Shaping a minibinder for a bacterial response regulatory domain

A phenylalanine sits on a helix of our target, with a histidine next to it and small greasy side chains and a few charges nearby. The target is a bacterial response regulatory domain-containing protein, possibly just one domain of it.

Here is its sequence: MLFEDVCPGCGTPLTGRRGEGKMEPPVRPTVLCIDDDPLVLHFYRAFLESRGYRVVTAAEGLFGLATATRDRPDVILLDVMLRGLSGFDICRKLRAEPTLQTTPIILLTVWDQPSLQNTGRAAGATVTLRKPADPDTILSAIEQVLRDRSDEPRE

And here is the 87-residue minibinder we start from: PSMSEEELKKIGEKMYDAMKAYTENKYRKDYKEKNPDASEEELEKVVEELMKINKDEIYDYVDSKMAELLPEEEYKIYMKEYYKNMQ

Structure prediction before any mutation:
């Protein structure tokens, strides 16, 4: 049975947890990448998939918002410099969605200002990273926000 | 985490394949816009020729993007051993 000591197919503890993601078979965490540069999207897909993530991409901010609402990704990697609405505007719209209020959002921006983290948090971001951010930094941020989210209390 | 030499090679190949597909679609779209009566066969032949003509430009664009995305040490590995020899 899937609820013995550890599920052999997933490694999730079989301690009788019900509700939130612990009841489901382990699925690779899904990262939604929103960036209007298709090569950037392909780079992150190739890199993050090699690290065990499922990756979904969106080349436009509003399409990314629709995709996030539909697919409910585990973390959103969002570029600030988008055509049309900025990534800050998209971040605010993501937070306005009831199902995405706690979804980790990592903003990527070229802005180099002392208030960068405050600006990102005001838009609803979990973490804001300054570009260029090397792949290890991005991966570490993804791992951290997912680790923080997966520490759900068990009563 | 640092990407290995093999990972950089695989990522570079995927980036090139993506840029190739993107460029093919762009050439097809641009040509059909100017030639709305073009057959699918004509479109494919024109796109194939344009891709041959612009092969080096596609590699250069991918390499430029990799320079933006990779730390300098990994970019040097990417450029020196594996992607530069793809002709």

Every structure and outcome here is a computational prediction, and none comes from an assay. Each design makes replacements in the best binder so far, which we call the template, and is compared with it.

It is through Y22W and E68F that the binder is first modified, and its predicted affinity falls. These put large aromatic rings on its first and second helices. Neither the start nor this design settles into a reliable pose, so contacts cannot tell us why.

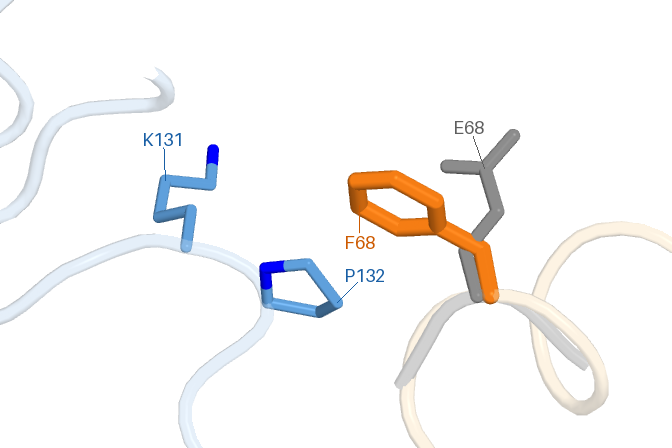
E68F near the target's K131 and P132, with the old side chain in gray, the new one in orange and target residues in blue. In every panel, a dashed line is a polar contact in that particular model; a bond that most other predictions lack is treated as absent in the text.

Against the target, A18G with Y61E makes for a far better predicted binder. Now we have a credible pose. G18, on the first helix, forms a backbone hydrogen bond to the target's H42, while E61, on the second, only grazes the target's L39. Losing a methyl group may let the backbone approach the histidine, though we cannot divide the credit. Both replacements enter the template.

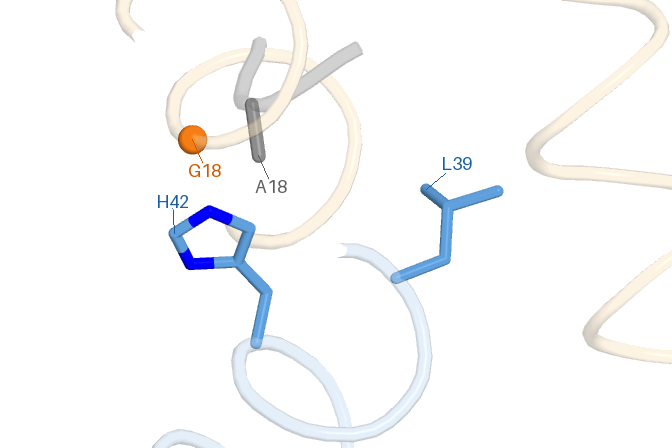
A18G with the target's L39 and H42.

For the M3F variant, predicted binding deteriorates sharply. The binder's M3, in its opening loop, rests against the target's F47 and P135, and with phenylalanine there the pose becomes uncertain. Perhaps a flexible chain suits this spot better than a rigid ring.

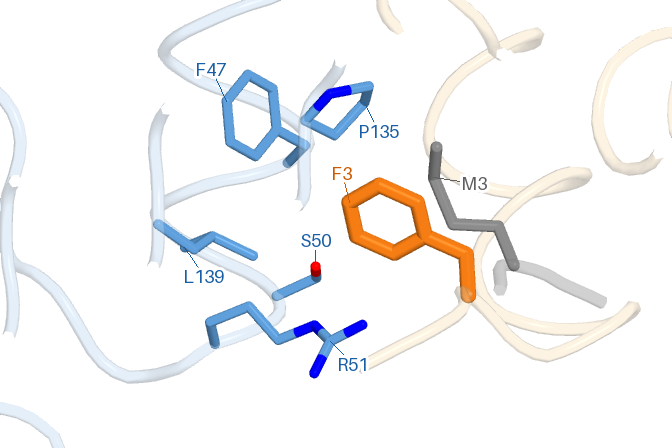
M3F with the target's F47, S50, R51, P135 and L139.

Next, M19I with L69F: computed binding drops far below the template's. The binder's M19 lies against the target's P38 and L39, and its L69 against the target's F43. Both replacements stay hydrophobic, yet no dependable pose remains, which suggests that shape matters in at least one place.

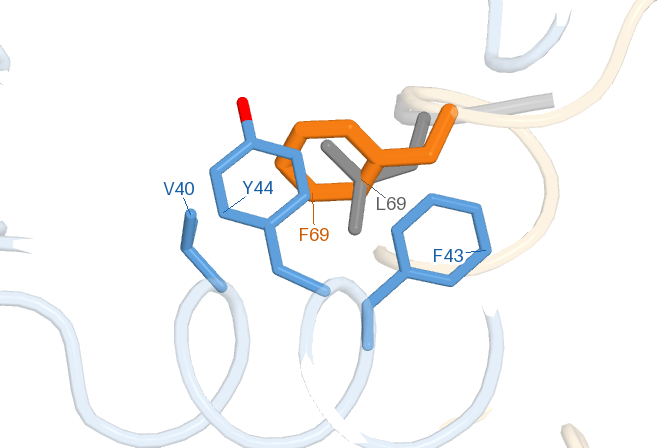
L69F with the target's V40, F43 and Y44.

Binding after M66F and L69Y is predicted to be much worse than the template's. Both original side chains reach from the binder's second helix to the target's F43. Two added rings may crowd that phenylalanine, and the model no longer places the binder with confidence.

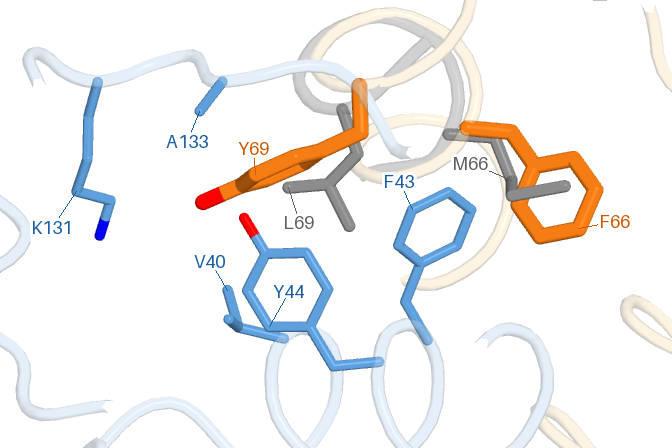
M66F and L69Y with the target's V40, F43, Y44, K131 and A133.

With E7G and V62L, the binder's expected affinity falls steeply. In the template, E7 makes a hydrogen bond to the target's S50 and a salt bridge with its R51, while V62 just brushes the target's L39. Glycine can make neither side-chain bond and tends to loosen a helix. That may explain the loss of a clear pose, though the larger leucine could contribute.

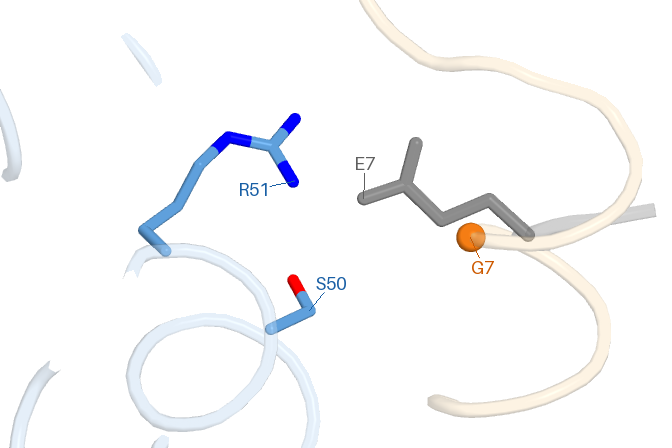
E7G, laid onto the template's pose, with the target's S50 and R51.

K14R together with L70F makes for a far weaker binder in the model. The binder's K14 leans on the target's A46, and its L70, in the loop after the second helix, on the target's F43. Both replacements add bulk at existing contacts, and either might be what unsettles the pose.

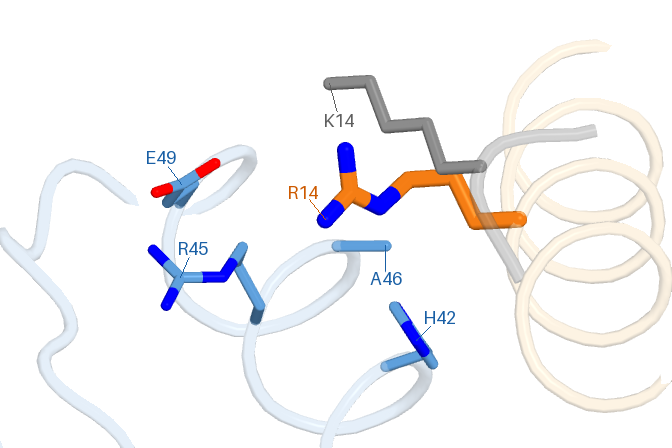
K14R with the target's H42, R45, A46 and E49.

For the variant with Y22H and K65E, predicted binding deteriorates greatly. The binder's Y22 rests on the target's P38. Its K65 does two jobs, pairing its charge with the target's D37 and laying its carbon chain across L39 and V40. Glutamate would face that aspartate with a like charge, a plausible reason why no convincing pose survives, although the histidine is not tested separately.

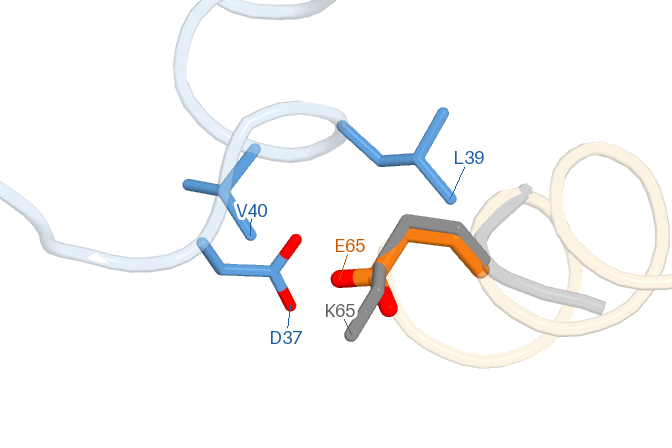
K65E with the target's D37, L39 and V40.

Now Y22D: computed binding improves on the template. The tyrosine's packing against the target's P38 gives way to a hydrogen bond from aspartate to the target's H42, and the binder's M19 also comes to touch that histidine. A short hydrogen-bond acceptor seems to serve better here than a ring. We carry D22 forward.

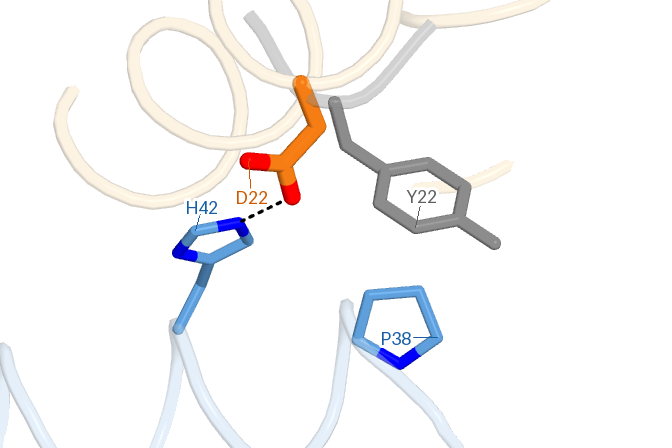
Y22D with the target's P38 and H42.

After M15V and L70T, predicted binding is far worse than the template's. The binder's M15 spans the target's L39, H42 and F43, and its L70 also meets F43. Valine and threonine are short and branch near the backbone, so they may not reach these partners. The pose is no longer trustworthy.

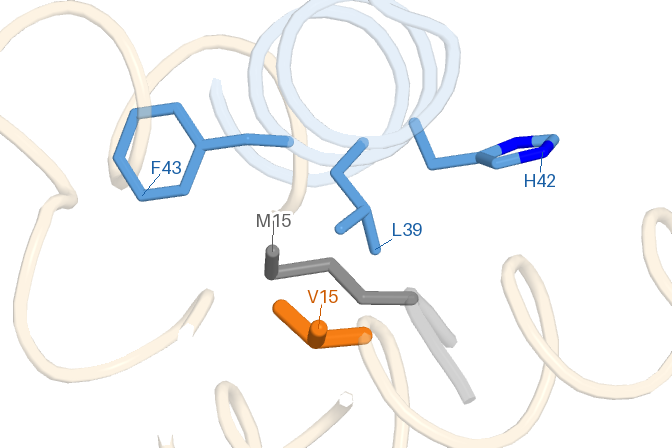
M15V, laid onto the template's pose, with the target's L39, H42 and F43.

P1Y and S2R modify the tip of the binder, and its predicted affinity holds about steady. Tyrosine skims the target's R51 and D136 just as proline does, while arginine loses serine's faint contact with D136. Elsewhere, the binder's L69 picks up the target's V40. The tip appears to contribute little, and we keep the template.

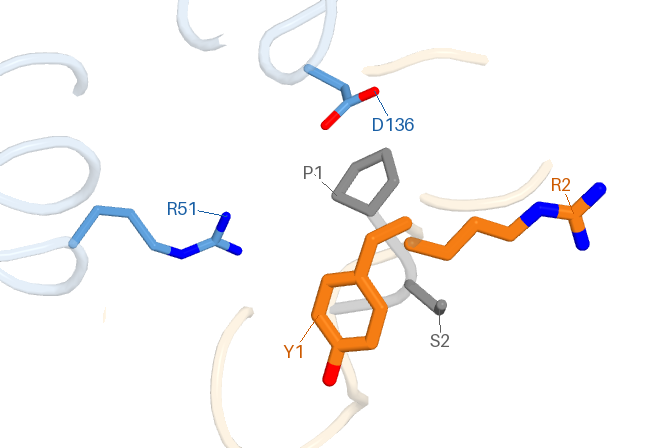
P1Y and S2R with the target's R51 and D136.

I53E with S64D makes for a better binder, by prediction. Both positions lie on the binder's second helix, and neither touches the target consistently, before or after. The pair adds negative charge, but the contacts do not explain the gain. Both replacements join the template.

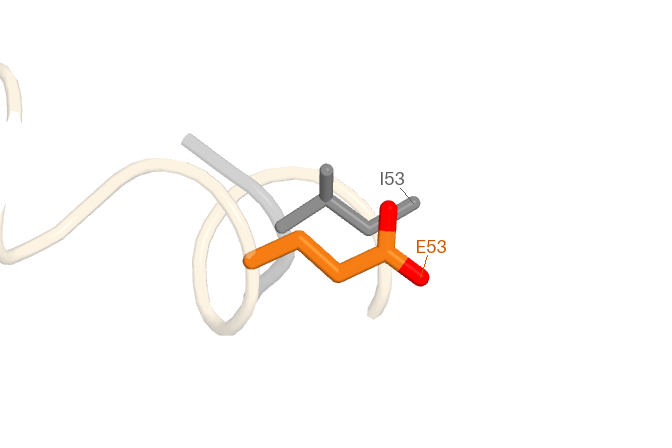
I53E, with no target residue close enough to draw.

For M3F with D30K, modelled binding deteriorates. On this template the phenylalanine keeps methionine's contacts with the target's F47 and P135 and adds R51, D136 and L139. The binder's position 30 stays clear of the target, while its K65 slips off the target's V40. Touching more of the target need not mean fitting it better.

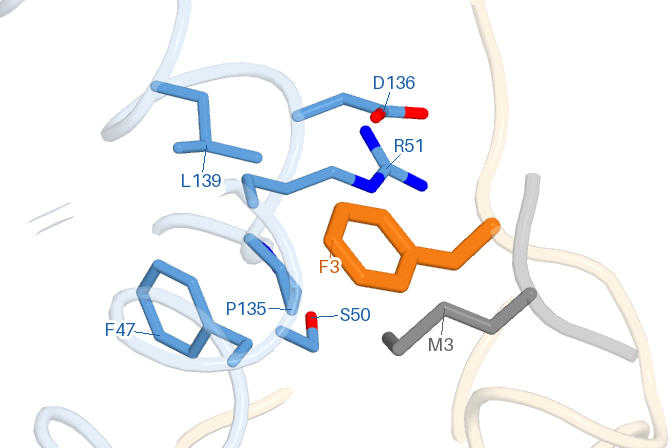
M3F with the target's F47, S50, R51, P135, D136 and L139.

Then M3F with K80R: predicted binding declines against the template. The ring meets the target's F47, R51, P135 and L139, while position 80, on the binder's third helix, makes no lasting contact. The binder's L70 gains the target's P135, but its K65 again loses V40, hinting at a small shift across the interface.

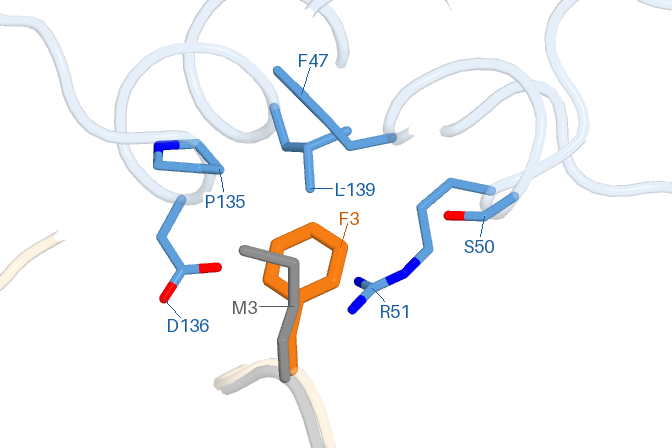
M3F, from the design with K80R, near the target's F47, R51, P135 and L139.

Binding after M3F and M19L is expected to be worse than the template's. Phenylalanine adds the target's R51 to methionine's contacts, while leucine at 19 keeps the target's L39 but lets go of P38. Either replacement could be responsible.

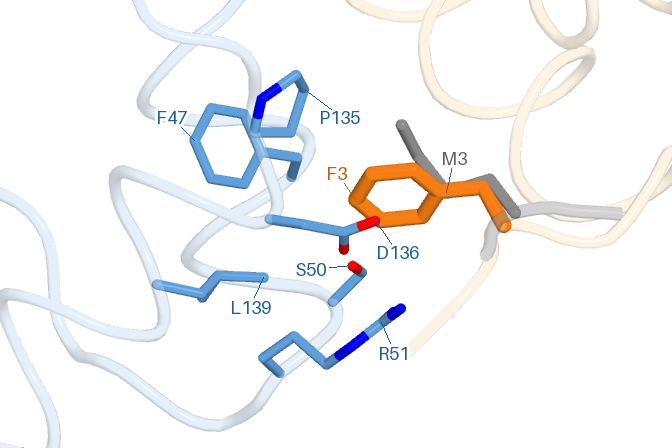
M3F, from the design with M19L, near the target's F47, R51 and P135.

With M3F alone on this template, predicted affinity falls. The ring reaches the target's R51 and L139 as well as F47 and P135, so lost packing is not the explanation. This replacement is enough to do harm by itself, perhaps because a stiff ring adapts less well than methionine.

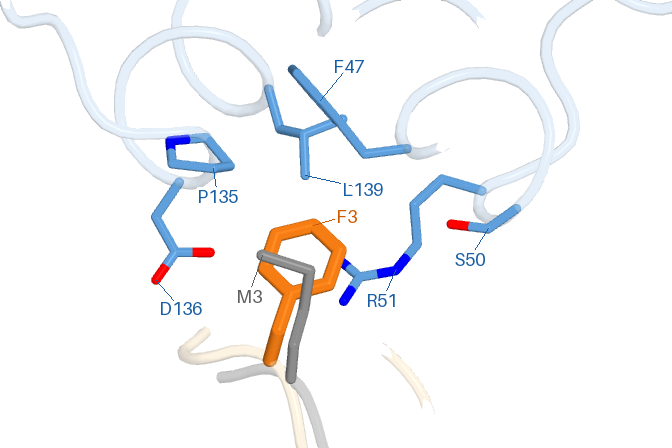
M3F alone, with the target's F47, S50, R51, P135 and L139.

E7M with K65Y makes for a much poorer predicted binder. Methionine rests on the target's S50, and tyrosine covers its L39, V40 and F43, but the salt bridges to R51 and D37 are both gone. Elsewhere, the binder's E61 settles on the target's L39 and its L69 on P135, while its L70 leaves F43. The new packing apparently cannot make up for the lost charge pairs.

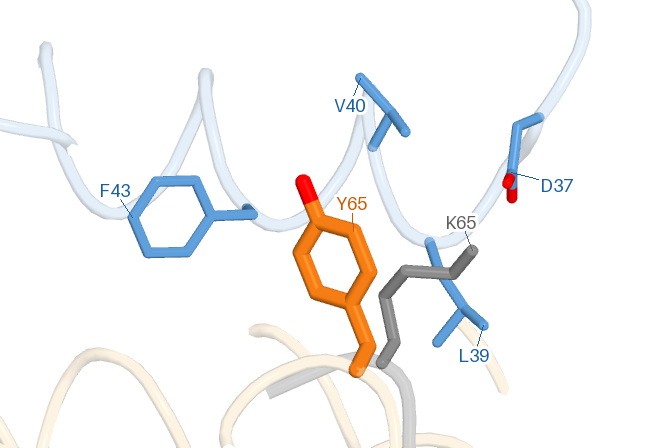
K65Y with the target's D37, L39, V40 and F43.

For the E42K variant, computed binding stays essentially unchanged. This position on the binder's second helix has no stable contact with the target under either charge, which probably explains the indifference. The template stands.

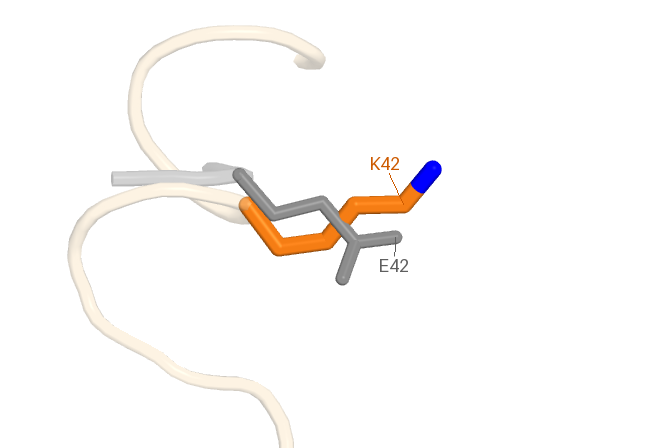
E42K, with no target residue near enough to show.

Our best design, then, carries A18G, Y22D, I53E, Y61E and S64D. It is predicted to bind far better than the start, through a confidently modelled interface.

Here is its sequence: PSMSEEELKKIGEKMYDGMKADTENKYRKDYKEKNPDASEEELEKVVEELMKENKDEIYDEVDDKMAELLPEEEYKIYMKEYYKNMQ

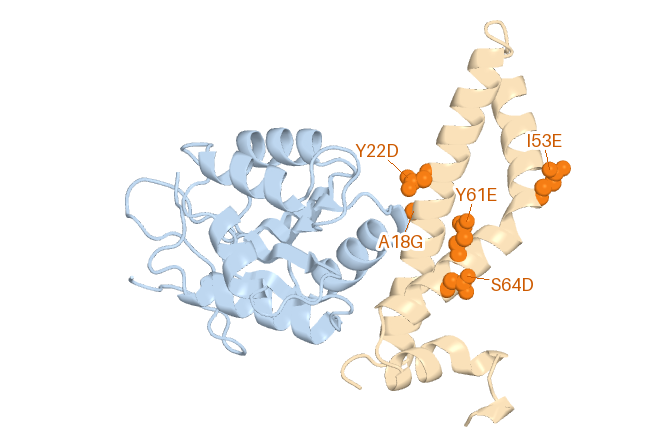
The final complex, with the target in pale blue, the binder in pale orange and the side chains that differ from the start as orange spheres.

So what does this target want? The predictions favor nonpolar, nonaromatic side chains around its F43, supplied by the binder's I11, M15, M66, L69 and L70. They favor flexible methionines on either side, M3 against the target's F47 and P135, and M19 against its P38 and L39. For the target's H42, they favor a glycine at binder position 18, bonding through its backbone, and an aspartate at 22.

At the edges, they favor opposite charges, the binder's E7 for the target's R51 and its K65 for the target's D37. Acidic residues at binder positions 53 and 64 help as a pair, for reasons we cannot see.

The predictions argue against phenylalanine at binder position 3. They also disfavor designs that add rings around the target's F43, shorten the side chains reaching it, or give up the salt bridges, although those lessons come from paired replacements and are less certain for any single position.